The starting design was a 125-residue nanobody set against the helices, strands and loops of an HMA domain-containing protein from unclassified Caudoviricetes.

Target: MTLDEMQAVTDIVVRADGGCSTCVTELMDALEAKFPQFVWSAEADREITVQPDWSEDPEDARTFNSYTVKEKA

Starting design: EVQLVESGGGLVQPGGSLRLSCAASGFSIESKIMAWFRQAPGKEREGVSGIDIYYDTTYYADSVKGRFTISSDNAKNTVYLQMNSLRPEDTAVYYCARAFFGYKLTLKPEDYNYWGKGTLVTVSS

This is the structural model for those sequences.
């Protein structure tokens, strides 16, 4: 598991969560437990823009917040 | 299971110092937002100090700036509050807390998901 792969996984799973603070906290704690070589920001410090599959119109792109991942020091 | 255990409280004279410890288990404090709150008898719980360990940034309530210092030790999985120049109005039960993911470093109790049971600090002649 590379850092880039873990960042991509993080962005996918957080997007699926729907914004529940307790749920996100449990999700991120589970990721840290399974992949202890990585750490995540506690703040939602990363913004992701997604163009939906059903539209090519840039105005249909949506943003969501994600978390920066780093390798443990 | 996430646990936070505070220690280091006690009786101290005005002008004295104490160091509180918050030992965390069930998670790594590395990268977390951690804070100290306090509650005096008959008052609401108030924020004292917080730390974002990921960014290594700190925040202090105005009433404690320059007297209290928050710090952490990742190897011991412990957060500290060094309290200097203590005053009778600092008398309270002090609580360690960990924030939900997603919040910025604030001292709002509703942003904190996990809490310790507290340690009593009494500042009295």
């Amino acid at each position: 598991m590379t850092l880039d792969e873990m960042q991509a996984v993080t962005d996918i799973v957080v997007r699926a969560d729907g914004g529940c603070s307790t749920c996100v906290t449990e999700l991120m704690d589970a990721l840290e437990a399974k992949f202890p070589q990585f750490v995540w920001s506690a703040e939602a410090d990363r913004e992701i823009t997604v163009q939906p599959d059903w539209s090519e119109d840039p105005e249909d792109a949506r943003t969501f917040n994600s978390y920066t991942v780093k390798e443990k020091a | 299971e996430v646990q936070l255990v505070e220690s280091g409280g006690g009786l101290v004279q005005p002008g004295g110092s104490l160091r509180l410890s918050c030992a965390a288990s069930g998670f790594s404090i590395e990268s977390k937002i951690m804070a100290w709150f306090r509650q005096a008898p008959g008052k609401e719980r108030e924020g004292v100090s917080g730390i974002d360990i990921y960014y290594d940034t700190t925040y202090y309530a105005d009433s404690v700036k320059g007297r209290f210092t928050i710090s952490s030790d990742n190897a011991k999985n412990t957060v500290y509050l060094q309290m200097n120049s203590l005053r009778p109005e600092d008398t309270a039960v002090y609580y360690c807390a960990r924030a939900f993911f997603g919040y910025k470093l604030t001292l709002k109790p509703e942003d904190y998901n996990y809490w310790g049971k507290g340690t009593l600090v009494t500042v009295s002649s």

Every structure and effect on binding here was computed by a structure prediction model, not measured. Numbering is sequential along each chain, not an antibody scheme.

In CDR1, Ser31 hydrogen-bonded to the backbone of target Trp40, and Lys32 formed a salt bridge with target Glu32. In CDR2, Tyr54 lay across target Trp40, Ser41, Thr68 and Lys70. In CDR3, Arg98 paired with target Asp29, while Phe101 sat between the target's helical Thr25 and Met28 and its loop residues Ser41, Ala42 and Tyr67. Each round mutated the best binder so far, called the reference.

## Round 1

Ser28Thr/Phe100Gln/Phe101Trp/Tyr103Leu mainly altered Phe101 and its neighbours. Ser28 had grazed target Lys72, Phe100 had rested on target Ser21 and Thr22, and Tyr103 had hydrogen-bonded to that serine. The variant's predicted binding underperformed the reference. Trp101 reached further, hydrogen-bonding to target Asp29, but Gln100 and Leu103 made only glancing contacts. Those losses may have outweighed the larger ring's gains.

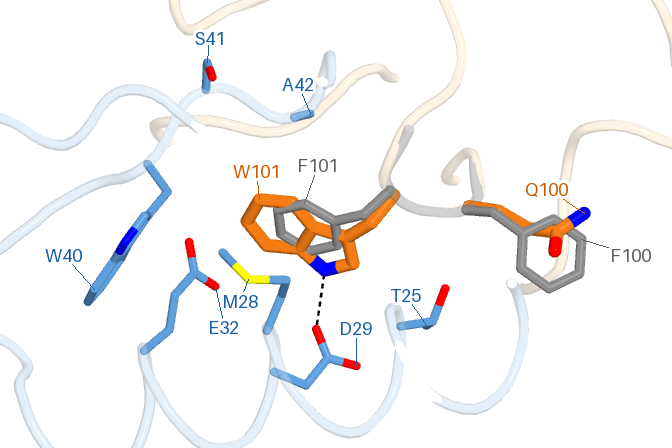
Phe101Trp and Phe100Gln near target Thr25, Met28 and Asp29, with old side chains gray, new ones orange and target residues blue. Throughout, dashed lines are the polar contacts of just the one model drawn; the description keeps to bonds found in a majority of the models.

## Round 2

Ser31Val/Asp52Asn/Tyr55Asp/Phe100Trp spanned all three loops. Ser31 and Tyr55 had hydrogen-bonded to target Trp40 and Asp45, Asp52 had sat near the like-charged target Glu43, and Phe100 had covered target Ser21 and Thr22. Versus the reference, the variant was predicted to be a far weaker binder. It could not be placed reliably. Valine lacks serine's hydroxyl, and Asp55 may have repelled target Asp45.

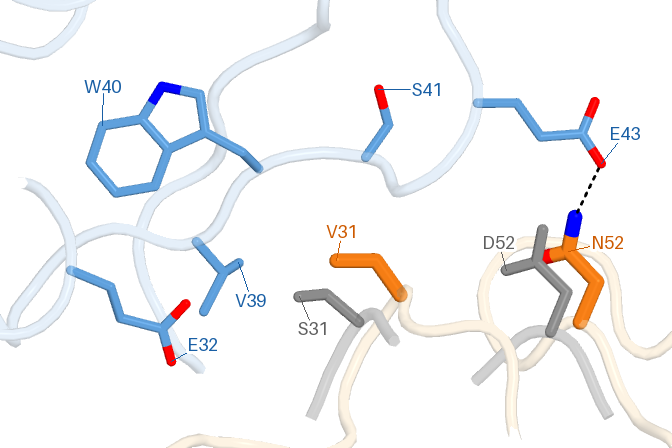
Ser31Val and Asp52Asn near target Trp40 and Glu43.

## Round 3

Leu105Phe/Tyr114Lys changed two peripheral residues: Leu105 had brushed target Glu43, and Tyr114 target Thr25 and Asp29. With both in place, computed binding fell sharply. No dependable pose emerged, and such light original contacts did not explain the loss.

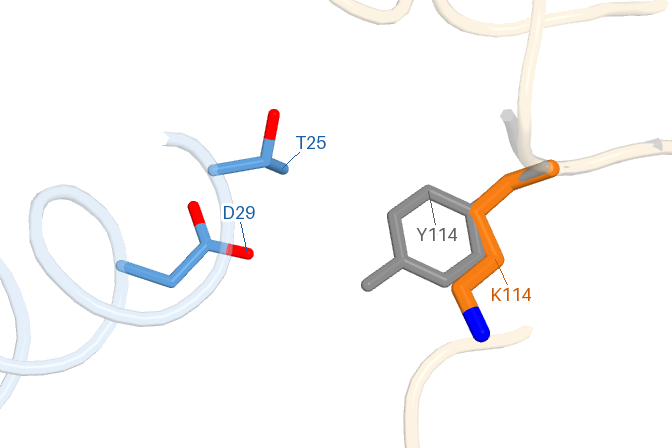
Tyr114Lys laid onto the earlier design's pose, near target Thr25 and Asp29.

## Round 4

Tyr55Met/Phe100Tyr replaced the hydrogen-bond partner of target Asp45 and the ring over target Ser21 and Thr22. The variant's modelled binding underperformed the reference. Tyr100 kept the same packing, whereas Met55 made no lasting contact, so the lost Asp45 interaction seemed the likelier cause.

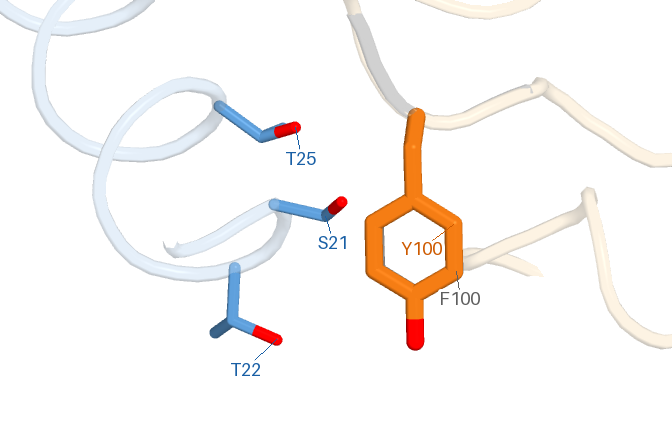
Phe100Tyr beside target Ser21, Thr22 and Thr25.

## Round 5

Ser31Gly/Phe101Arg removed the hydroxyl bonded to target Trp40 and the ring lying among target Thr25, Met28 and Tyr67. Versus the reference, the variant was predicted to be the stronger binder, and it became the new reference.

Gly31 formed a backbone-to-backbone hydrogen bond with target Ala42. Arg101 retained much of the packing and added salt bridges to target Asp29 and Glu32, while Tyr54 gained contacts with target Val39 and Lys70. Glycine may have let CDR1 settle closer, and arginine's long stem and positive tip plausibly suited a hydrophobic site with an acidic rim. Neither mutation was tested alone.

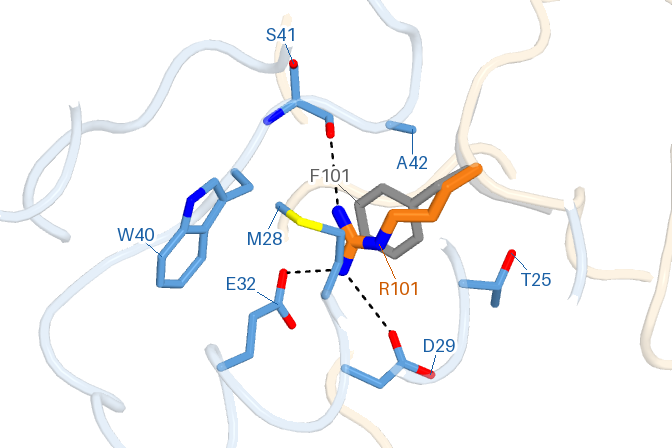
Phe101Arg among target Thr25, Met28, Asp29 and Glu32.

## Round 6

Gly31His/Tyr54Leu/Gly102Tyr/Tyr103Leu replaced both glycines bonded to the backbone of target Ala42, the ring across target Trp40 and Lys70, and the partner of target Ser21. With these in place, predicted binding fell steeply. The model found no convincing arrangement; bulky side chains at the glycine positions may have held the backbones apart.

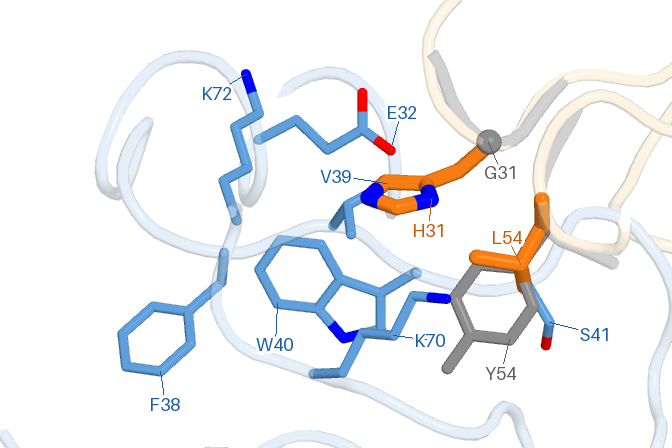
Tyr54Leu and Gly31His laid onto the earlier design's pose, near target Val39, Trp40 and Lys70.

## Round 7

Arg101Trp/Gly102Pro/Tyr103Thr/Lys104Arg rewrote a stretch of CDR3. On the target, Arg101 had bridged Asp29 and Glu32, Gly102 had bonded to Ala42 and Tyr67, Tyr103 had bonded to Ser21, and Lys104 had grazed Glu43. The variant's computed binding underperformed the reference. Trp101 packed broadly but lost the salt bridges. Pro102, lacking a backbone NH, only leaned on target Tyr67. A new backbone bond from Thr103 to target Ala42 apparently did not compensate.

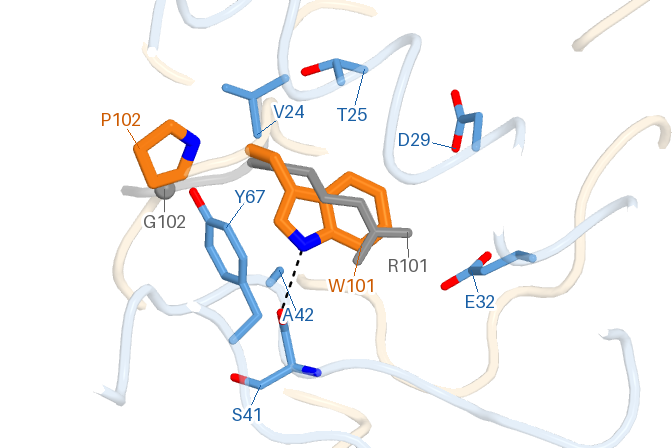
Arg101Trp and Gly102Pro near target Asp29, Glu32, Ala42 and Tyr67.

## Round 8

Phe100Leu/Arg101Phe/Tyr103Thr/Leu105Asn also centred on CDR3. Phe100 and Tyr103 had both met target Ser21, Arg101 had paired with target Asp29 and Glu32, and Leu105 had lacked a steady partner. Versus the reference, the variant was modelled as the stronger binder. It became the reference, carrying Gly31 forward.

Leu100 rested on target Ser21 and Thr25, and the restored Phe101 regained its original contacts plus target Trp40. Thr103 only skimmed the target, and Asn105 made no consistent contact. A better hydrophobic fit may have offset the lost salt bridges and hydrogen bonds, but no single mutation could be credited.

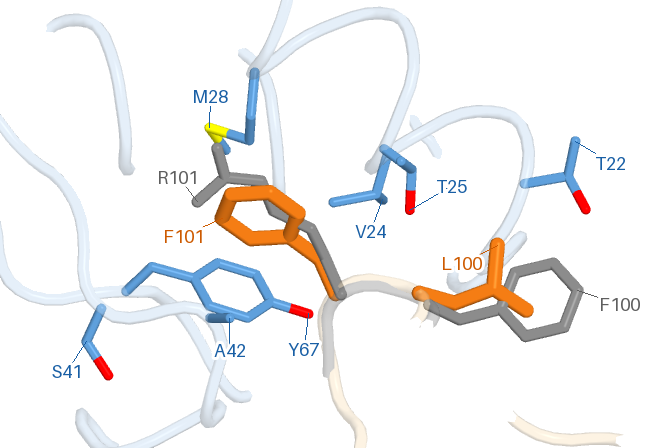
Arg101Phe and Phe100Leu near target Thr25, Met28 and Tyr67.

## Round 9

Gly31Thr/Tyr54Ile changed the backbone partner of target Ala42 and the ring spanning target Val39, Trp40, Ser41, Thr68 and Lys70. With both in place, predicted binding fell a long way. Thr31 kept the backbone bond and added contacts, but Ile54 reached only target Ser41 and Lys70. A compact, branched side chain probably could not cover the same surface as the ring.

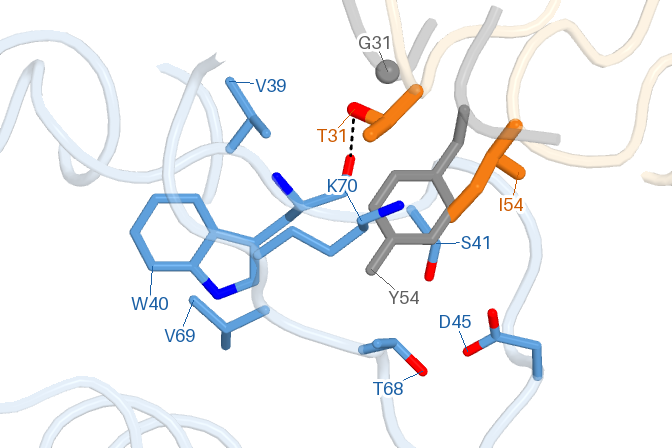
Tyr54Ile and Gly31Thr near target Val39, Trp40, Ser41 and Lys70.

## Round 10

Gly31Ser/Lys32Arg altered the residues bonded to target Ala42 and Glu32. The variant's predicted binding underperformed the reference. Arg32 bridged both target Asp29 and Glu32, while Ser31 bonded to target Trp40 instead of Ala42. Losing that backbone pairing may have cost more than the extra charge pairing returned.

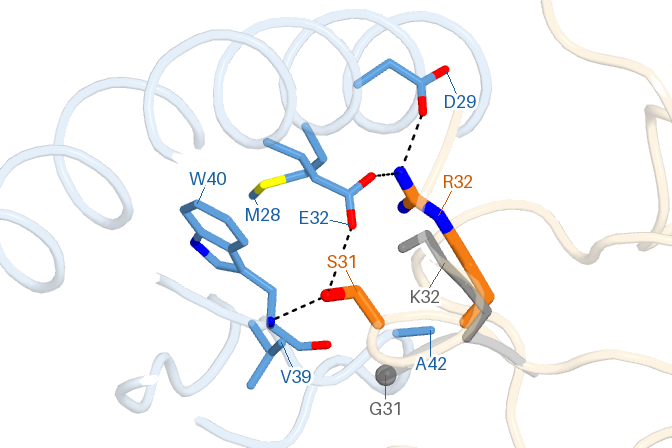
Gly31Ser and Lys32Arg near target Asp29, Glu32, Trp40 and Ala42.

## Round 11

Glu30Asp/Gly31Asn shortened the side chain lying against target Val39 and Lys72 and enlarged the partner of target Ala42. Versus the reference, the variant was expected to be the weaker binder. Asp30 scarcely reached the target. Asn31 bonded to target Glu32 and Trp40 instead of Ala42, and Tyr54 lost target Thr68, suggesting that the loops had shifted.

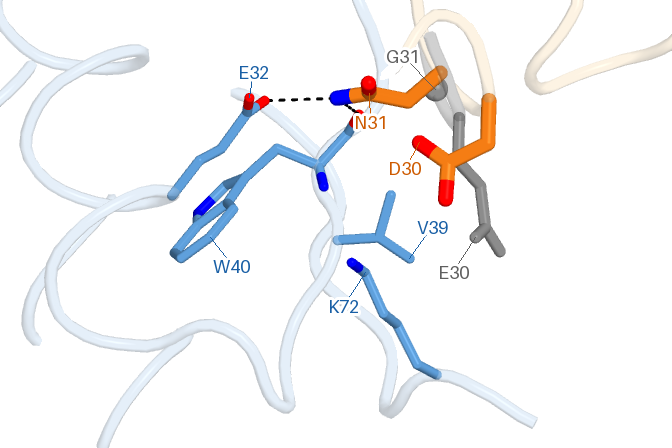
Gly31Asn and Glu30Asp near target Glu32, Val39, Trp40 and Lys72.

## Round 12

Glu30Phe/Phe101Pro replaced the contact with target Val39 and Lys72 and the central ring, whose backbone had also bonded to target Thr25. With these in place, modelled binding fell heavily. The pose was uncertain, but proline would probably underfill the ring's site and constrain the loop.

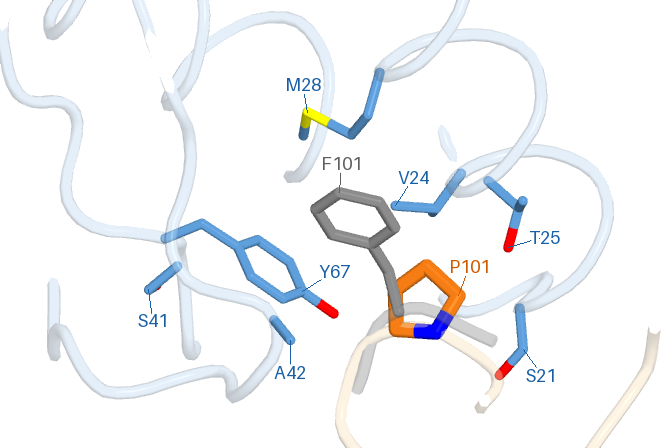
Phe101Pro near target Thr25, Met28 and Tyr67.

## Round 13

Ser28Gly/Glu30Gly/Gly31Thr/Tyr55Phe affected CDR1 and CDR2. On the target, Ser28 had brushed Glu32 and Lys72, Glu30 had lain against Val39 and Lys72, Gly31 had bonded to Ala42, and Tyr55 to Asp45. The variant's computed binding greatly underperformed the reference. No trustworthy pose was found. The new glycines may have loosened CDR1, and Phe55 lacked a hydroxyl to offer target Asp45.

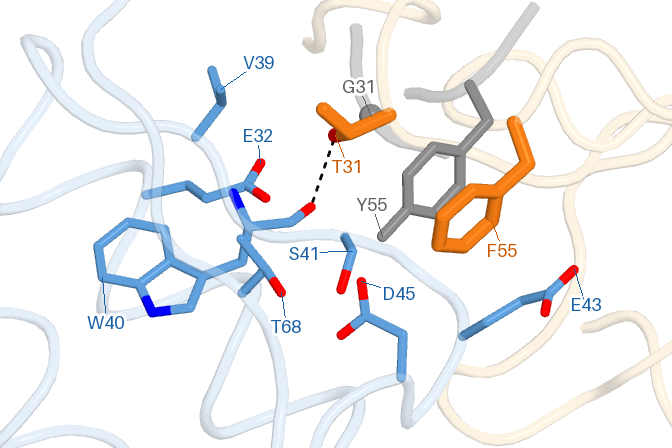
Gly31Thr and Tyr55Phe near target Trp40, Glu43 and Asp45.

## Round 14

Gly31Arg/Tyr54Phe enlarged the partner of target Ala42 and took the hydroxyl off the ring over target Trp40 and Lys70. Versus the reference, the variant was predicted to be much weaker. Its placement was unresolved. Crowding by Arg31 was plausible, though a role for the missing hydroxyl could not be excluded.

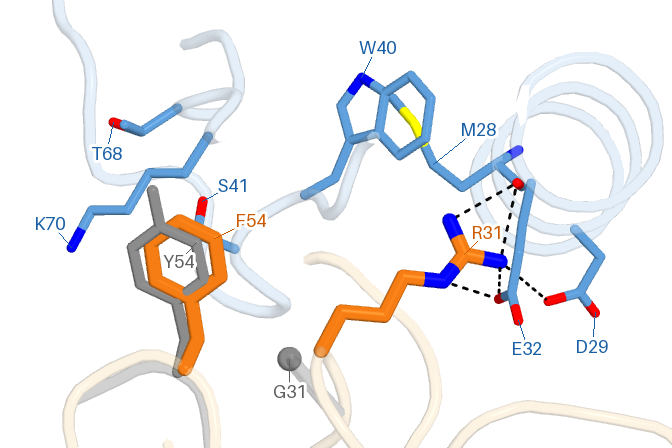
Tyr54Phe and Gly31Arg near target Glu32, Trp40 and Lys70.

## Round 15

Gly31Leu/Lys32Trp put hydrophobic residues where the binder had bonded to target Ala42 and Glu32. With both in place, predicted binding dropped sharply. The model settled on no clear pose. Tryptophan could not form the salt bridge, and the combined bulk may have obstructed CDR1.

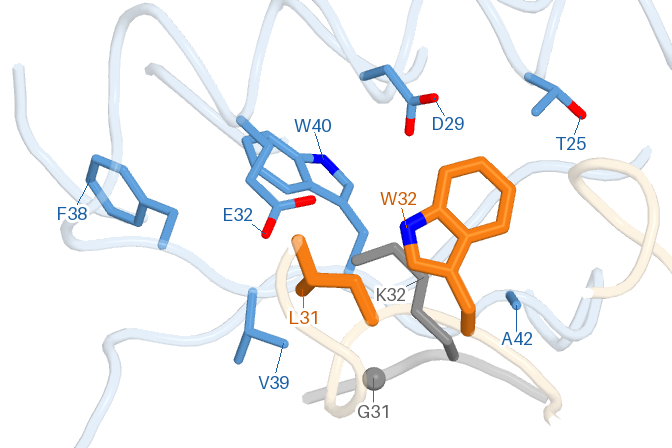
Gly31Leu and Lys32Trp laid onto the earlier design's pose, near target Glu32, Trp40 and Ala42.

## Round 16

Gly31Ser/Phe101Gly changed the backbone partner of target Ala42 and removed the ring between target Met28 and Tyr67. The variant's modelled binding fell far short of the reference. No reliable complex emerged. Ser31 had been compatible with a defined pose before, so emptying the ring's site was the likelier cause.

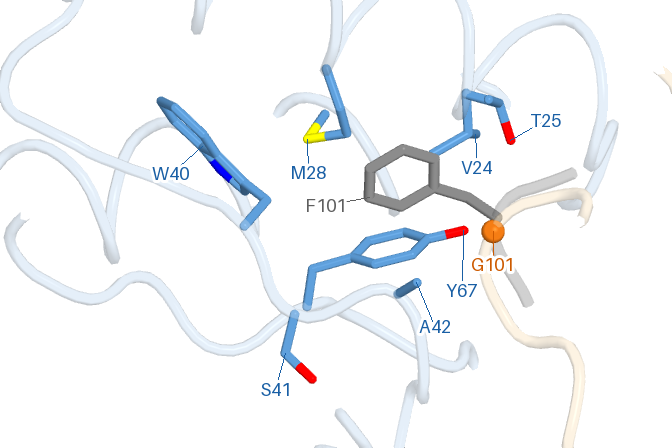
Phe101Gly near target Thr25, Met28, Trp40 and Tyr67.

## Round 17

Ile33Tyr/Tyr54Thr replaced a side chain resting on target Ala42 and the ring across target Trp40 and Lys70. Versus the reference, the variant was computed to be a far weaker binder. Tyr33 found no stable partner, Thr54 made only a hydrogen bond to target Ser41, and Gly102 lost its bond to target Tyr67. Reduced packing at both positions probably contributed.

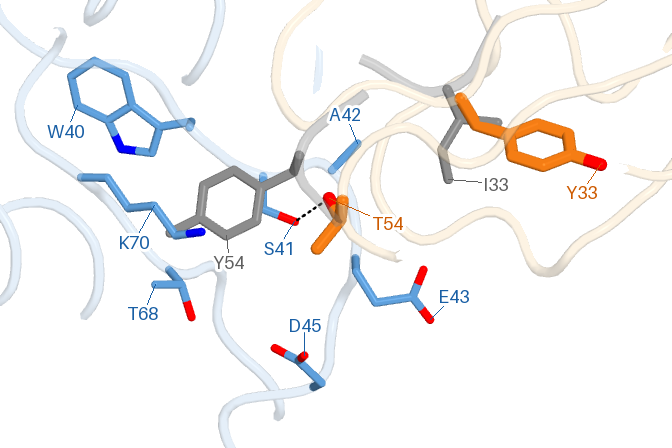
Tyr54Thr and Ile33Tyr near target Trp40, Ser41 and Ala42.

## Round 18

Tyr54Asp/Tyr114Pro exchanged that same CDR2 ring and a residue lightly touching target Thr25 and Asp29. With these in place, predicted binding fell. Asp54 formed a salt bridge with target Lys70, Pro114 had no steady contact, and binder Glu30, Ile33 and Tyr55 each lost a packing contact. The charge pair seemed an incomplete substitute for the ring.

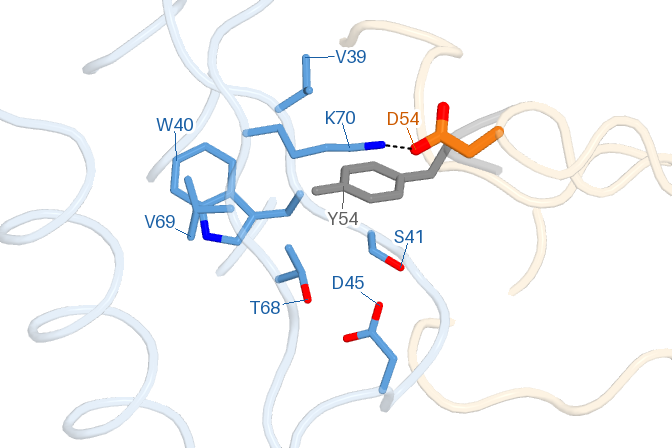
Tyr54Asp near target Trp40, Thr68 and Lys70.

## Round 19

Ser28Thr/Tyr54Lys changed a residue grazing target Glu32 and Lys72, along with the ring against target Lys70. The variant's predicted binding underperformed the reference by a wide margin. It could not be positioned with confidence. Besides losing aromatic packing, Lys54 may have been repelled by target Lys70.

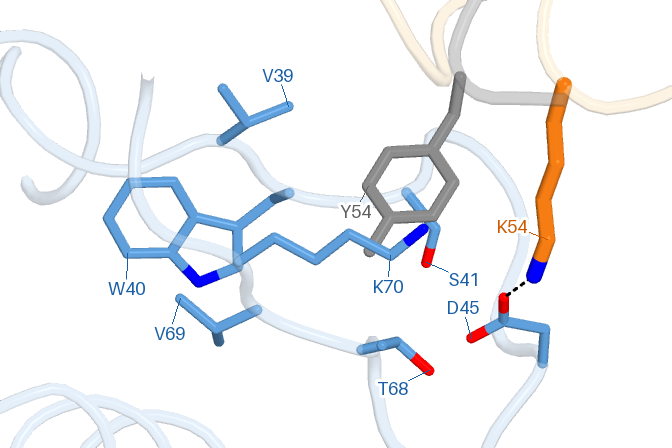
Tyr54Lys near target Trp40, Asp45 and Lys70.

## The final design

The best design came from round 8 and differed from the start by Ser31Gly/Phe100Leu/Tyr103Thr/Leu105Asn. Its predicted binding was far better than the starting design's, although the modelled interface was only moderately confident.

Final design: EVQLVESGGGLVQPGGSLRLSCAASGFSIEGKIMAWFRQAPGKEREGVSGIDIYYDTTYYADSVKGRFTISSDNAKNTVYLQMNSLRPEDTAVYYCARALFGTKNTLKPEDYNYWGKGTLVTVSS

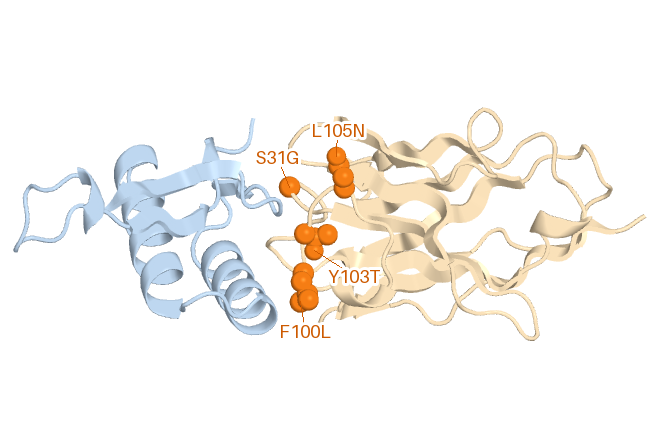
The final complex, with the target pale blue, the binder pale orange and side chains that differ from the start as orange spheres.

## What this target wants

Because mutations always came in groups, preferences at single positions remained inferences. The predictions favored two anchors on the binder. Position 101 needed a substantial side chain against target Thr25, Met28 and Tyr67: phenylalanine served in the best design, and arginine offered an alternative that reached the acidic rim. Variants with tryptophan there did worse, and those with proline or glycine far worse. Position 54 favored tyrosine, spread across target Val39 to Ser41, Thr68 and Lys70. Every variant replacing it lost ground.

The predictions also favored glycine at binder positions 31 and 102, both paired with the backbone of target Ala42. Around them, the best design kept Lys32 and Arg98 opposite target Glu32 and Asp29, Tyr55 bonded to target Asp45, and packing from Glu30, Ile33 and Leu100. Small polar residues were accommodated at 103 and 105.

The changes to avoid were bulk at the two glycines, shrinking either anchor, removing the Tyr55 hydroxyl, and placing like charges beside target Asp45 or Lys70. Extra hydrogen bonds or salt bridges did not by themselves ensure better predicted binding.